Researcher: The target is the bacterial thiamine biosynthesis protein ThiS: MKVILRTPHKEERELEGPLTVRELLERLDMDPEGVIVARGRELLTLDTRVEDDATVEVIRAISGGGA

The starting antibody Fv is: VH: QVQLVQSGAEVKKPGASVKVSCKASGYTFDDAFINWMRQAPGQGLEWMGWILVELSYAKYADKFQGRVTFTLDTSISTAYMELSRLRSDDTAVYYCARRDIGTILINYWGQGTLVTVSS VL: DVVMTQSPLSLPVTLGQPASISCRSSQSLLYSSGSTYLHWYLQKPGQSPQLLIYKVSNRASGVPDRFSGSGSGTDFTLKISRVEAEDVGVYYCMQARVLPLTFGQGTKLEIK

Predicted structure:
């Protein structure tokens, strides 16, 4: 899967999926309370499963401002 | 350089709605949250919610859920706050404020819009 | 919701003297990353609020070094080492640890 990070500089990473959003964030060493995760225009919850062919964006948010 | 310019003061009757505009300049509009706060006369600040511009995703404080709607017109870099079923205790100055996506800082505020609700 | 409690609510100060404002949160503002999401704003008469201090102790751009912040967990302090006439206004602490964002009641600083 492709992961677009905006925390603070835009960068791209590749991860092997499928992964839940929770697992994805663990691999990226990111605090789930501090980010918003989207697939296209869809906001994803921590338990959402992301397929290996997906592209997701991880956006820095205020604490507790996530899904 | 970053600037938020709000629409002018409004006088409304109870039961009406008001729509306040917030026009942004001096930065990329899509790279922000727009927050909405209000301040009743002689009172403190109250957060109403925010909208993440890129995704058009709004979050509302529970107190306002069901009465407030945040919308966008990205073609003119403008955010809107609409508050319905107005009451006299909705009389306040309403502020928009920008938060950059990569930070937690709300550091650019509009000039405020006075909304007066009276019969 | 996180309740933010400021003390005092009214603060008359002699020009050139120090001032101190207390802010207490109903729960810890420490985030898992180690940052503490407590900010201070100043609203000068007739103006919009402006950011003074972010994450407890960091001065915002253009803020004079006579302003300092301290504290941890639930107890925070804003200090002005020497009050100047331009410091008049209402000071708010705000927490950004959880939604909804919540402000203290405000502390009105005025020159006596």

Modeller: All structures and effects on binding here are computed predictions, not measurements.

Researcher: The first trial is Tyr57Gln in the heavy chain (HC), numbering each chain sequentially. The tyrosine rests against target Leu43. What does this do to binding?

Modeller: It is predicted to impair binding. No reliable pose emerges, so lost ring packing on that leucine is only a plausible cause.

Researcher: In the light chain (LC), Tyr31 lies against target Asp31. Is LC Tyr31Gly predicted to bind more strongly?

Modeller: No, predicted binding is weaker. The pose is again uncertain, but glycine presumably gives up the ring's contact and makes the loop more flexible.

Researcher: Next is HC Glu54Tyr + HC Asn107Asp. Glu54 forms a salt bridge with target Arg6 and sits near target Glu57; Asn107 has no steady contact. Is the pair deleterious?

Modeller: No, it is predicted to be highly advantageous, and becomes the parent for further mutations. HC Tyr54 packs against target Arg41 and Ile59, hydrogen-bonds to Glu57 and makes a backbone hydrogen bond to Arg41. HC Asp30 also gains a salt bridge to that arginine. Replacing charge repulsion with a hydrogen bond and packing probably helps, though neither mutation is tested alone.

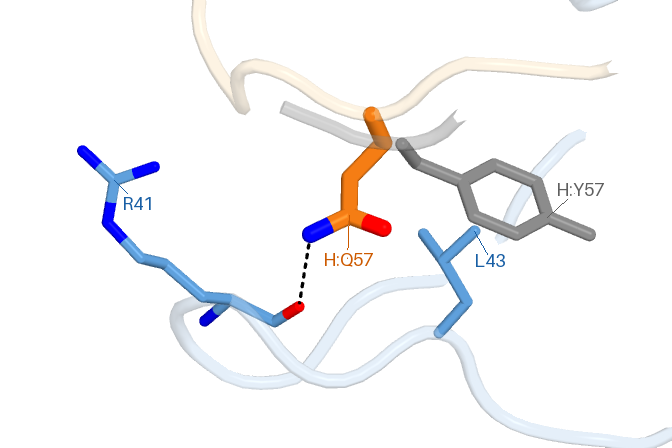
HC Tyr57Gln near target Arg41 and Leu43, with the old side chain gray, the new one orange and target residues blue. Here and below, any dashes link polar atoms that lie close in one sampled model; the text counts only contacts that most of the models share.



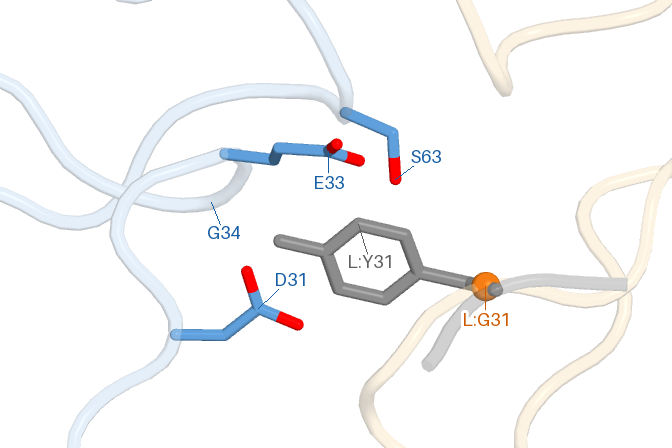
LC Tyr31Gly, laid onto the starting pose, near target Asp31 and Ser63.



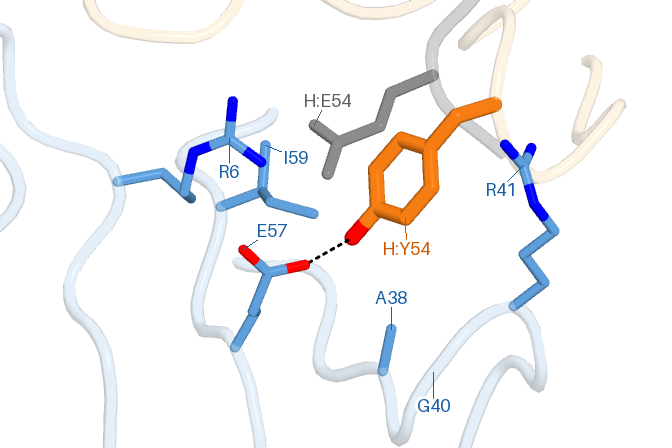
HC Glu54Tyr among target Arg6, Arg41, Glu57 and Ile59.

Researcher: LC Ser33 makes no lasting target contact. Would LC Ser33Asp lose grip?

Modeller: No, its modelled grip tightens, and it becomes the parent. The aspartate only grazes target Arg60 and Ile62, but HC Ile104 now packs against Arg60, and LC Tyr31 and Tyr37 against Ile62, while some other contacts go. Attraction to the arginine may favor this arrangement.

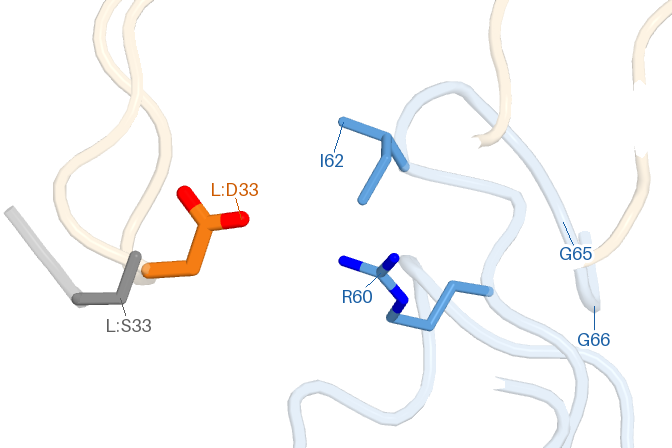
LC Ser33Asp near target Arg60 and Ile62.

Researcher: HC Asp100 has no steady partner, while LC Leu99 lies against target Ser63 and Gly64. Would you expect HC Asp100Glu + LC Leu99Phe to loosen the hold?

Modeller: Yes, the predicted hold loosens. HC Glu100 still finds no partner, and LC Phe99 meets target Ala61 instead. HC Ile104 and LC Tyr37 lose their packing on target Ile62, perhaps because the bulkier ring disturbs the fit, though either mutation could contribute.

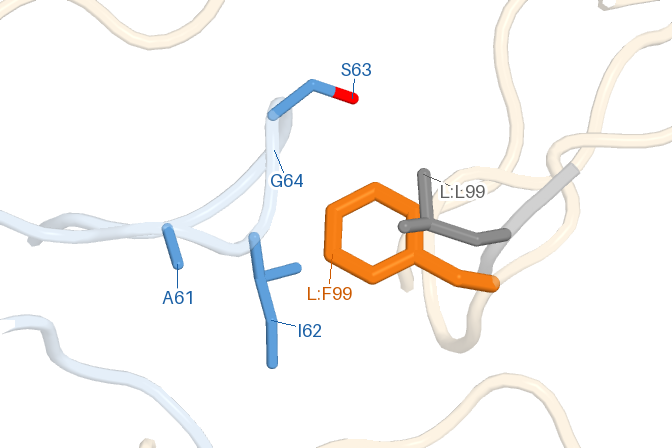
LC Leu99Phe beside target Ala61 through Gly64.

Researcher: LC Asp33 lightly touches target Arg60 and Ile62. Does LC Asp33Met retain, exceed or fall short of the parent's binding?

Modeller: It is predicted to fall short. Methionine reaches target Ala67, while HC Ile104, LC Tyr31 and LC Tyr37 all lose their packing on target Ile62. Aspartate outdoing both serine and methionine suggests that negative charge is useful here.

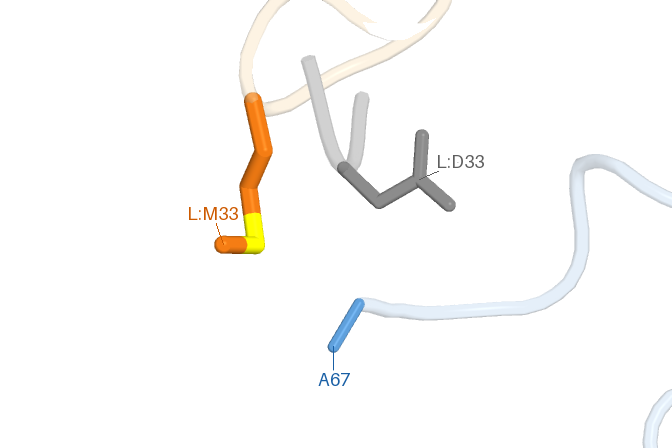
LC Asp33Met near target Ala67, with the parent laid onto the new pose.

Researcher: HC Tyr57 contacts target Ile36 and Leu43, HC Gly102 makes a backbone hydrogen bond to target Arg60, and LC Ala96 brushes target Ile62 and Ser63. Explain what HC Tyr57His + HC Gly102Asp + LC Ala96Ser does.

Modeller: It enhances predicted binding, and all three are carried forward. HC Asp102 keeps the backbone bond, adds a salt bridge to target Arg6 and packs against Thr7 and Pro8. HC His57 retains target Leu43, and LC Ser96 skims target Ile62. The new charge pair is an attractive explanation, but the trial does not isolate it.

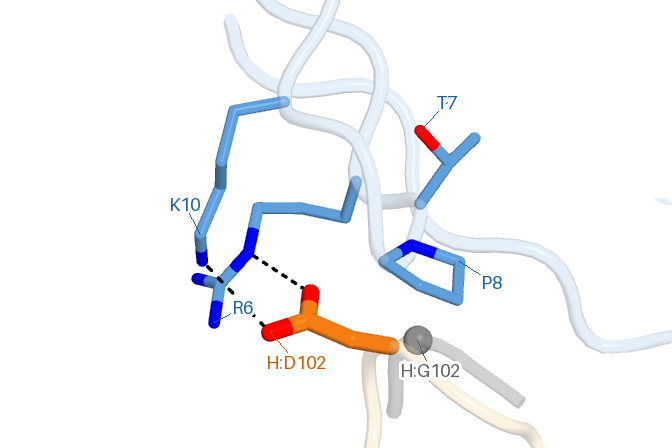
HC Gly102Asp beside target Arg6, Thr7 and Pro8.

Researcher: LC Arg97 makes only glancing contact with target Ile62 and Ser63. Is LC Arg97Leu predicted to bind more strongly?

Modeller: No, it is predicted to bind far more weakly. Its backbone hydrogen-bonds to that of target Gly64, but HC Leu55, Lys59 and Asp102 lose their packing on target Leu43, Gly64 and Thr7, respectively. The arginine may support the overall fit indirectly.

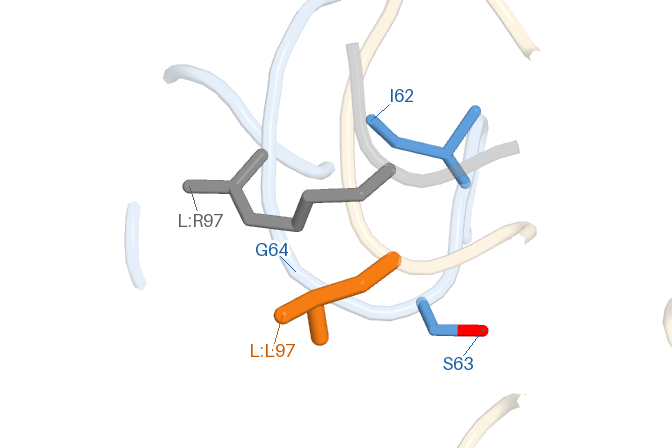
LC Arg97Leu near target Ile62, Ser63 and Gly64.

Researcher: LC Tyr31 hydrogen-bonds to target Asp31 and packs against it and Ile62. LC Arg97 and Leu99 lie along target Ile62 to Gly64. Is LC Tyr31His + LC Arg97Leu + LC Leu99Phe deleterious?

Modeller: Yes, in the prediction. The pose shifts: LC His31 hydrogen-bonds to target Arg60, LC Leu97 grazes target Ile62, and LC Phe99 covers target Ala61 and Ile62. The same three HC contacts disappear, which may outweigh the gains.

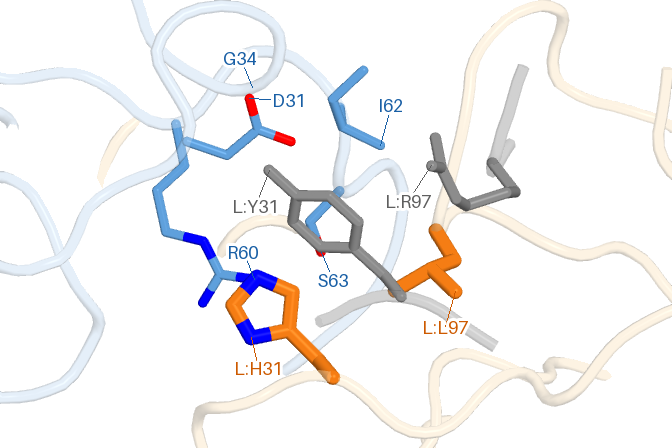
LC Tyr31His + LC Arg97Leu with target Asp31, Arg60 and Ile62.

Researcher: HC Asp31 pairs with target Arg6, HC Arg99 hydrogen-bonds to the backbone of target Arg60, and LC Tyr31 contacts target Asp31 and Ile62. Would HC Asp31Ser + HC Arg99Tyr + LC Tyr31Leu lose grip?

Modeller: Yes, its computed grip loosens greatly. HC Tyr99 packs against target Ile62, but HC Ser31 hardly reaches target Arg6, and LC Leu31 only brushes target Arg60. Giving up a salt bridge and hydrogen bonds together probably hurts, although LC Asp33 gains a bridge to target Arg60.

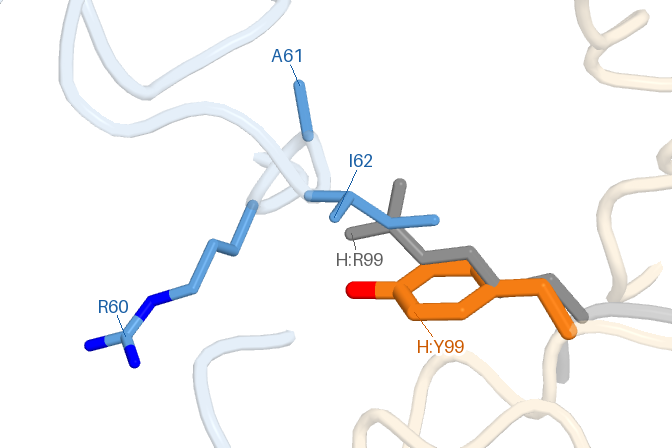
HC Arg99Tyr beside target Arg60, Ala61 and Ile62.

Researcher: HC Thr103 skims target Pro8 and Arg60, as LC Arg97 does target Ile62 and Ser63. Would you expect HC Thr103Ser + LC Arg97Leu to loosen the hold?

Modeller: Yes, the expected hold is much looser. HC Ser103 has no steady contact, and LC Leu97 again bonds to target Gly64 through the backbone. The lost HC contacts echo LC Arg97Leu alone, suggesting that mutation is enough to explain the drop.

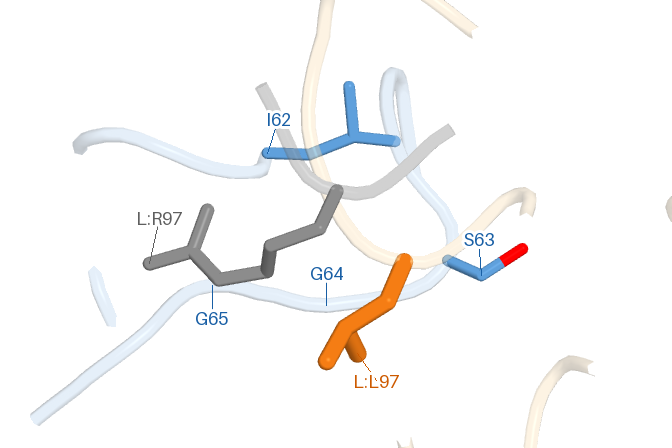
LC Arg97Leu alongside target Ile62 through Gly65.

Researcher: LC Arg97Leu + LC Leu99Phe replaces two residues bordering target Ile62 to Gly64. Does it retain, exceed or fall short of the parent's binding?

Modeller: Its modelled binding falls short. LC Leu97 touches that stretch lightly, LC Phe99 packs against target Ala61 and Ile62, and HC Leu55 again leaves target Leu43. The decline is milder than with LC Arg97Leu alone, so phenylalanine may partly compensate in this setting.

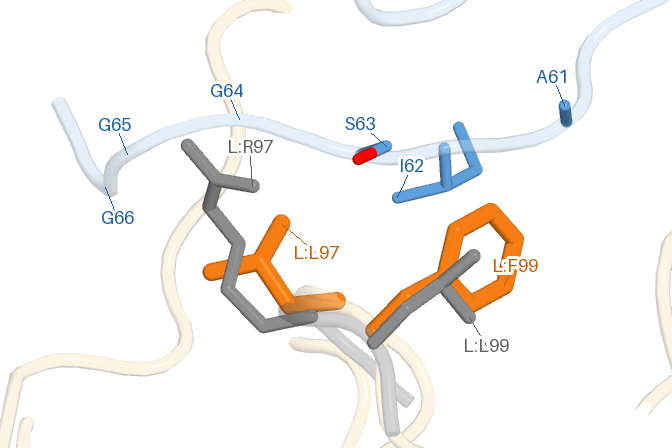
LC Arg97Leu + LC Leu99Phe along target Ala61 through Gly66.

Researcher: What does LC Tyr31His + LC Leu99Phe do? The tyrosine contacts target Asp31 and Ile62, and the leucine target Ser63 and Gly64.

Modeller: It impairs predicted binding. In a shifted pose, LC His31 hydrogen-bonds to the backbone of target Ser63, and LC Phe99 sits on target Ala61 and Ile62. HC Asp102 loses its packing on target Thr7 and Pro8, so this pair seems to disturb the fit even with LC Arg97 intact.

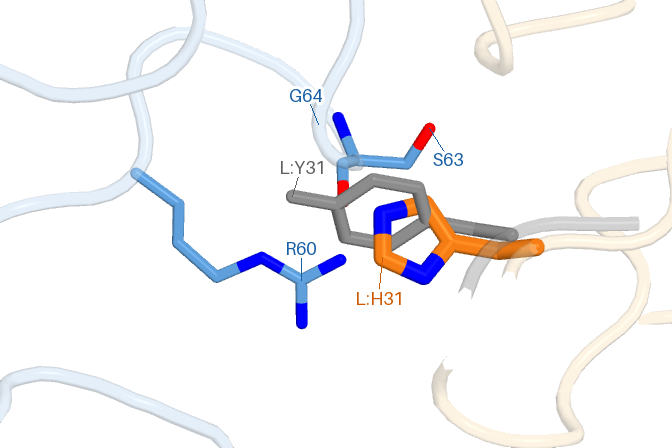
LC Tyr31His near target Arg60, Ser63 and Gly64, with the parent laid onto the new pose.

Researcher: Is LC Tyr31His + LC Arg97Leu predicted to bind more strongly? It replaces the ring on target Asp31 and the arginine grazing target Ile62 and Ser63.

Modeller: No, predicted binding is far weaker. The pose moves, with LC His31 hydrogen-bonding to target Arg60 and the Ser63 backbone, and LC Leu97 to the target Gly64 backbone. These bonds apparently cannot repay the packing lost by HC Leu55, Lys59 and Asp102.

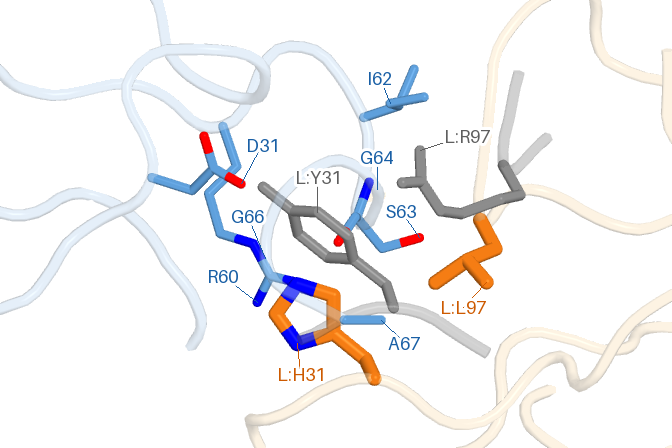
LC Tyr31His + LC Arg97Leu with target Asp31, Arg60, Ser63 and Gly64.

Researcher: Is HC Thr103Ser alone deleterious? The threonine just reaches target Pro8 and Arg60.

Modeller: Yes, it is predicted to be. Serine brushes target Thr7 and Pro8, the pose shifts, and those same HC residues lose packing. Threonine's branched side chain may steady the loop; its faint direct contacts do not explain the result.

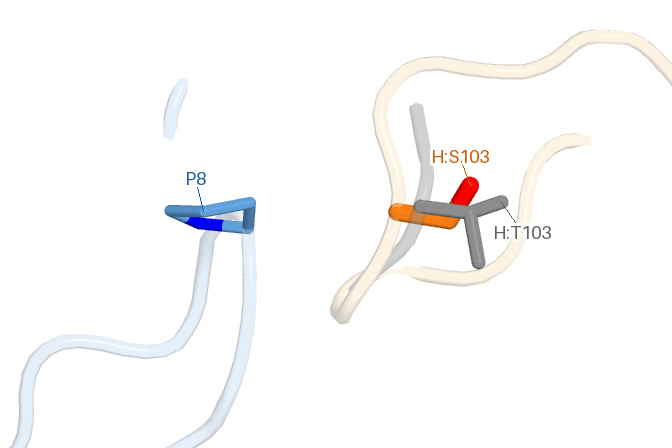
HC Thr103Ser near target Pro8.

Researcher: Which design is best overall?

Modeller: The one carrying HC Glu54Tyr + HC Tyr57His + HC Gly102Asp + HC Asn107Asp + LC Ser33Asp + LC Ala96Ser. It is predicted to bind far better than the start, with a confidently modelled interface: VH: QVQLVQSGAEVKKPGASVKVSCKASGYTFDDAFINWMRQAPGQGLEWMGWILVYLSHAKYADKFQGRVTFTLDTSISTAYMELSRLRSDDTAVYYCARRDIDTILIDYWGQGTLVTVSS VL: DVVMTQSPLSLPVTLGQPASISCRSSQSLLYSDGSTYLHWYLQKPGQSPQLLIYKVSNRASGVPDRFSGSGSGTDFTLKISRVEAEDVGVYYCMQSRVLPLTFGQGTKLEIK

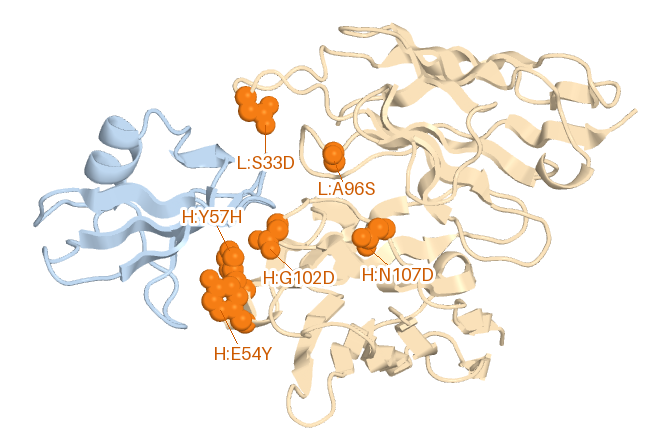
The final complex, with the target pale blue, the binder pale orange and side chains that differ from the start as orange spheres.

Researcher: What does this target want from a binder?

Modeller: The predictions favor acidic side chains facing its arginines: HC Asp31 and Asp102 at target Arg6, HC Asp30 at target Arg41, and LC Asp33 near target Arg60. They also favor aromatic and aliphatic cover for target Ile36, Ala38, Leu43 and Ile59, supplied by HC Phe33, Leu52, Tyr54, Leu55, His57 and Ile101. HC Ile104 with LC Tyr31 and Tyr37 does the same for target Ile62.

They disfavor glutamine at HC 57, replacing LC Tyr31 and, less certainly, an acid beside target Glu57 or phenylalanine in place of LC Leu99. They also favor keeping LC Arg97 and HC Thr103: both scarcely touch the target, yet changing either costs predicted packing elsewhere.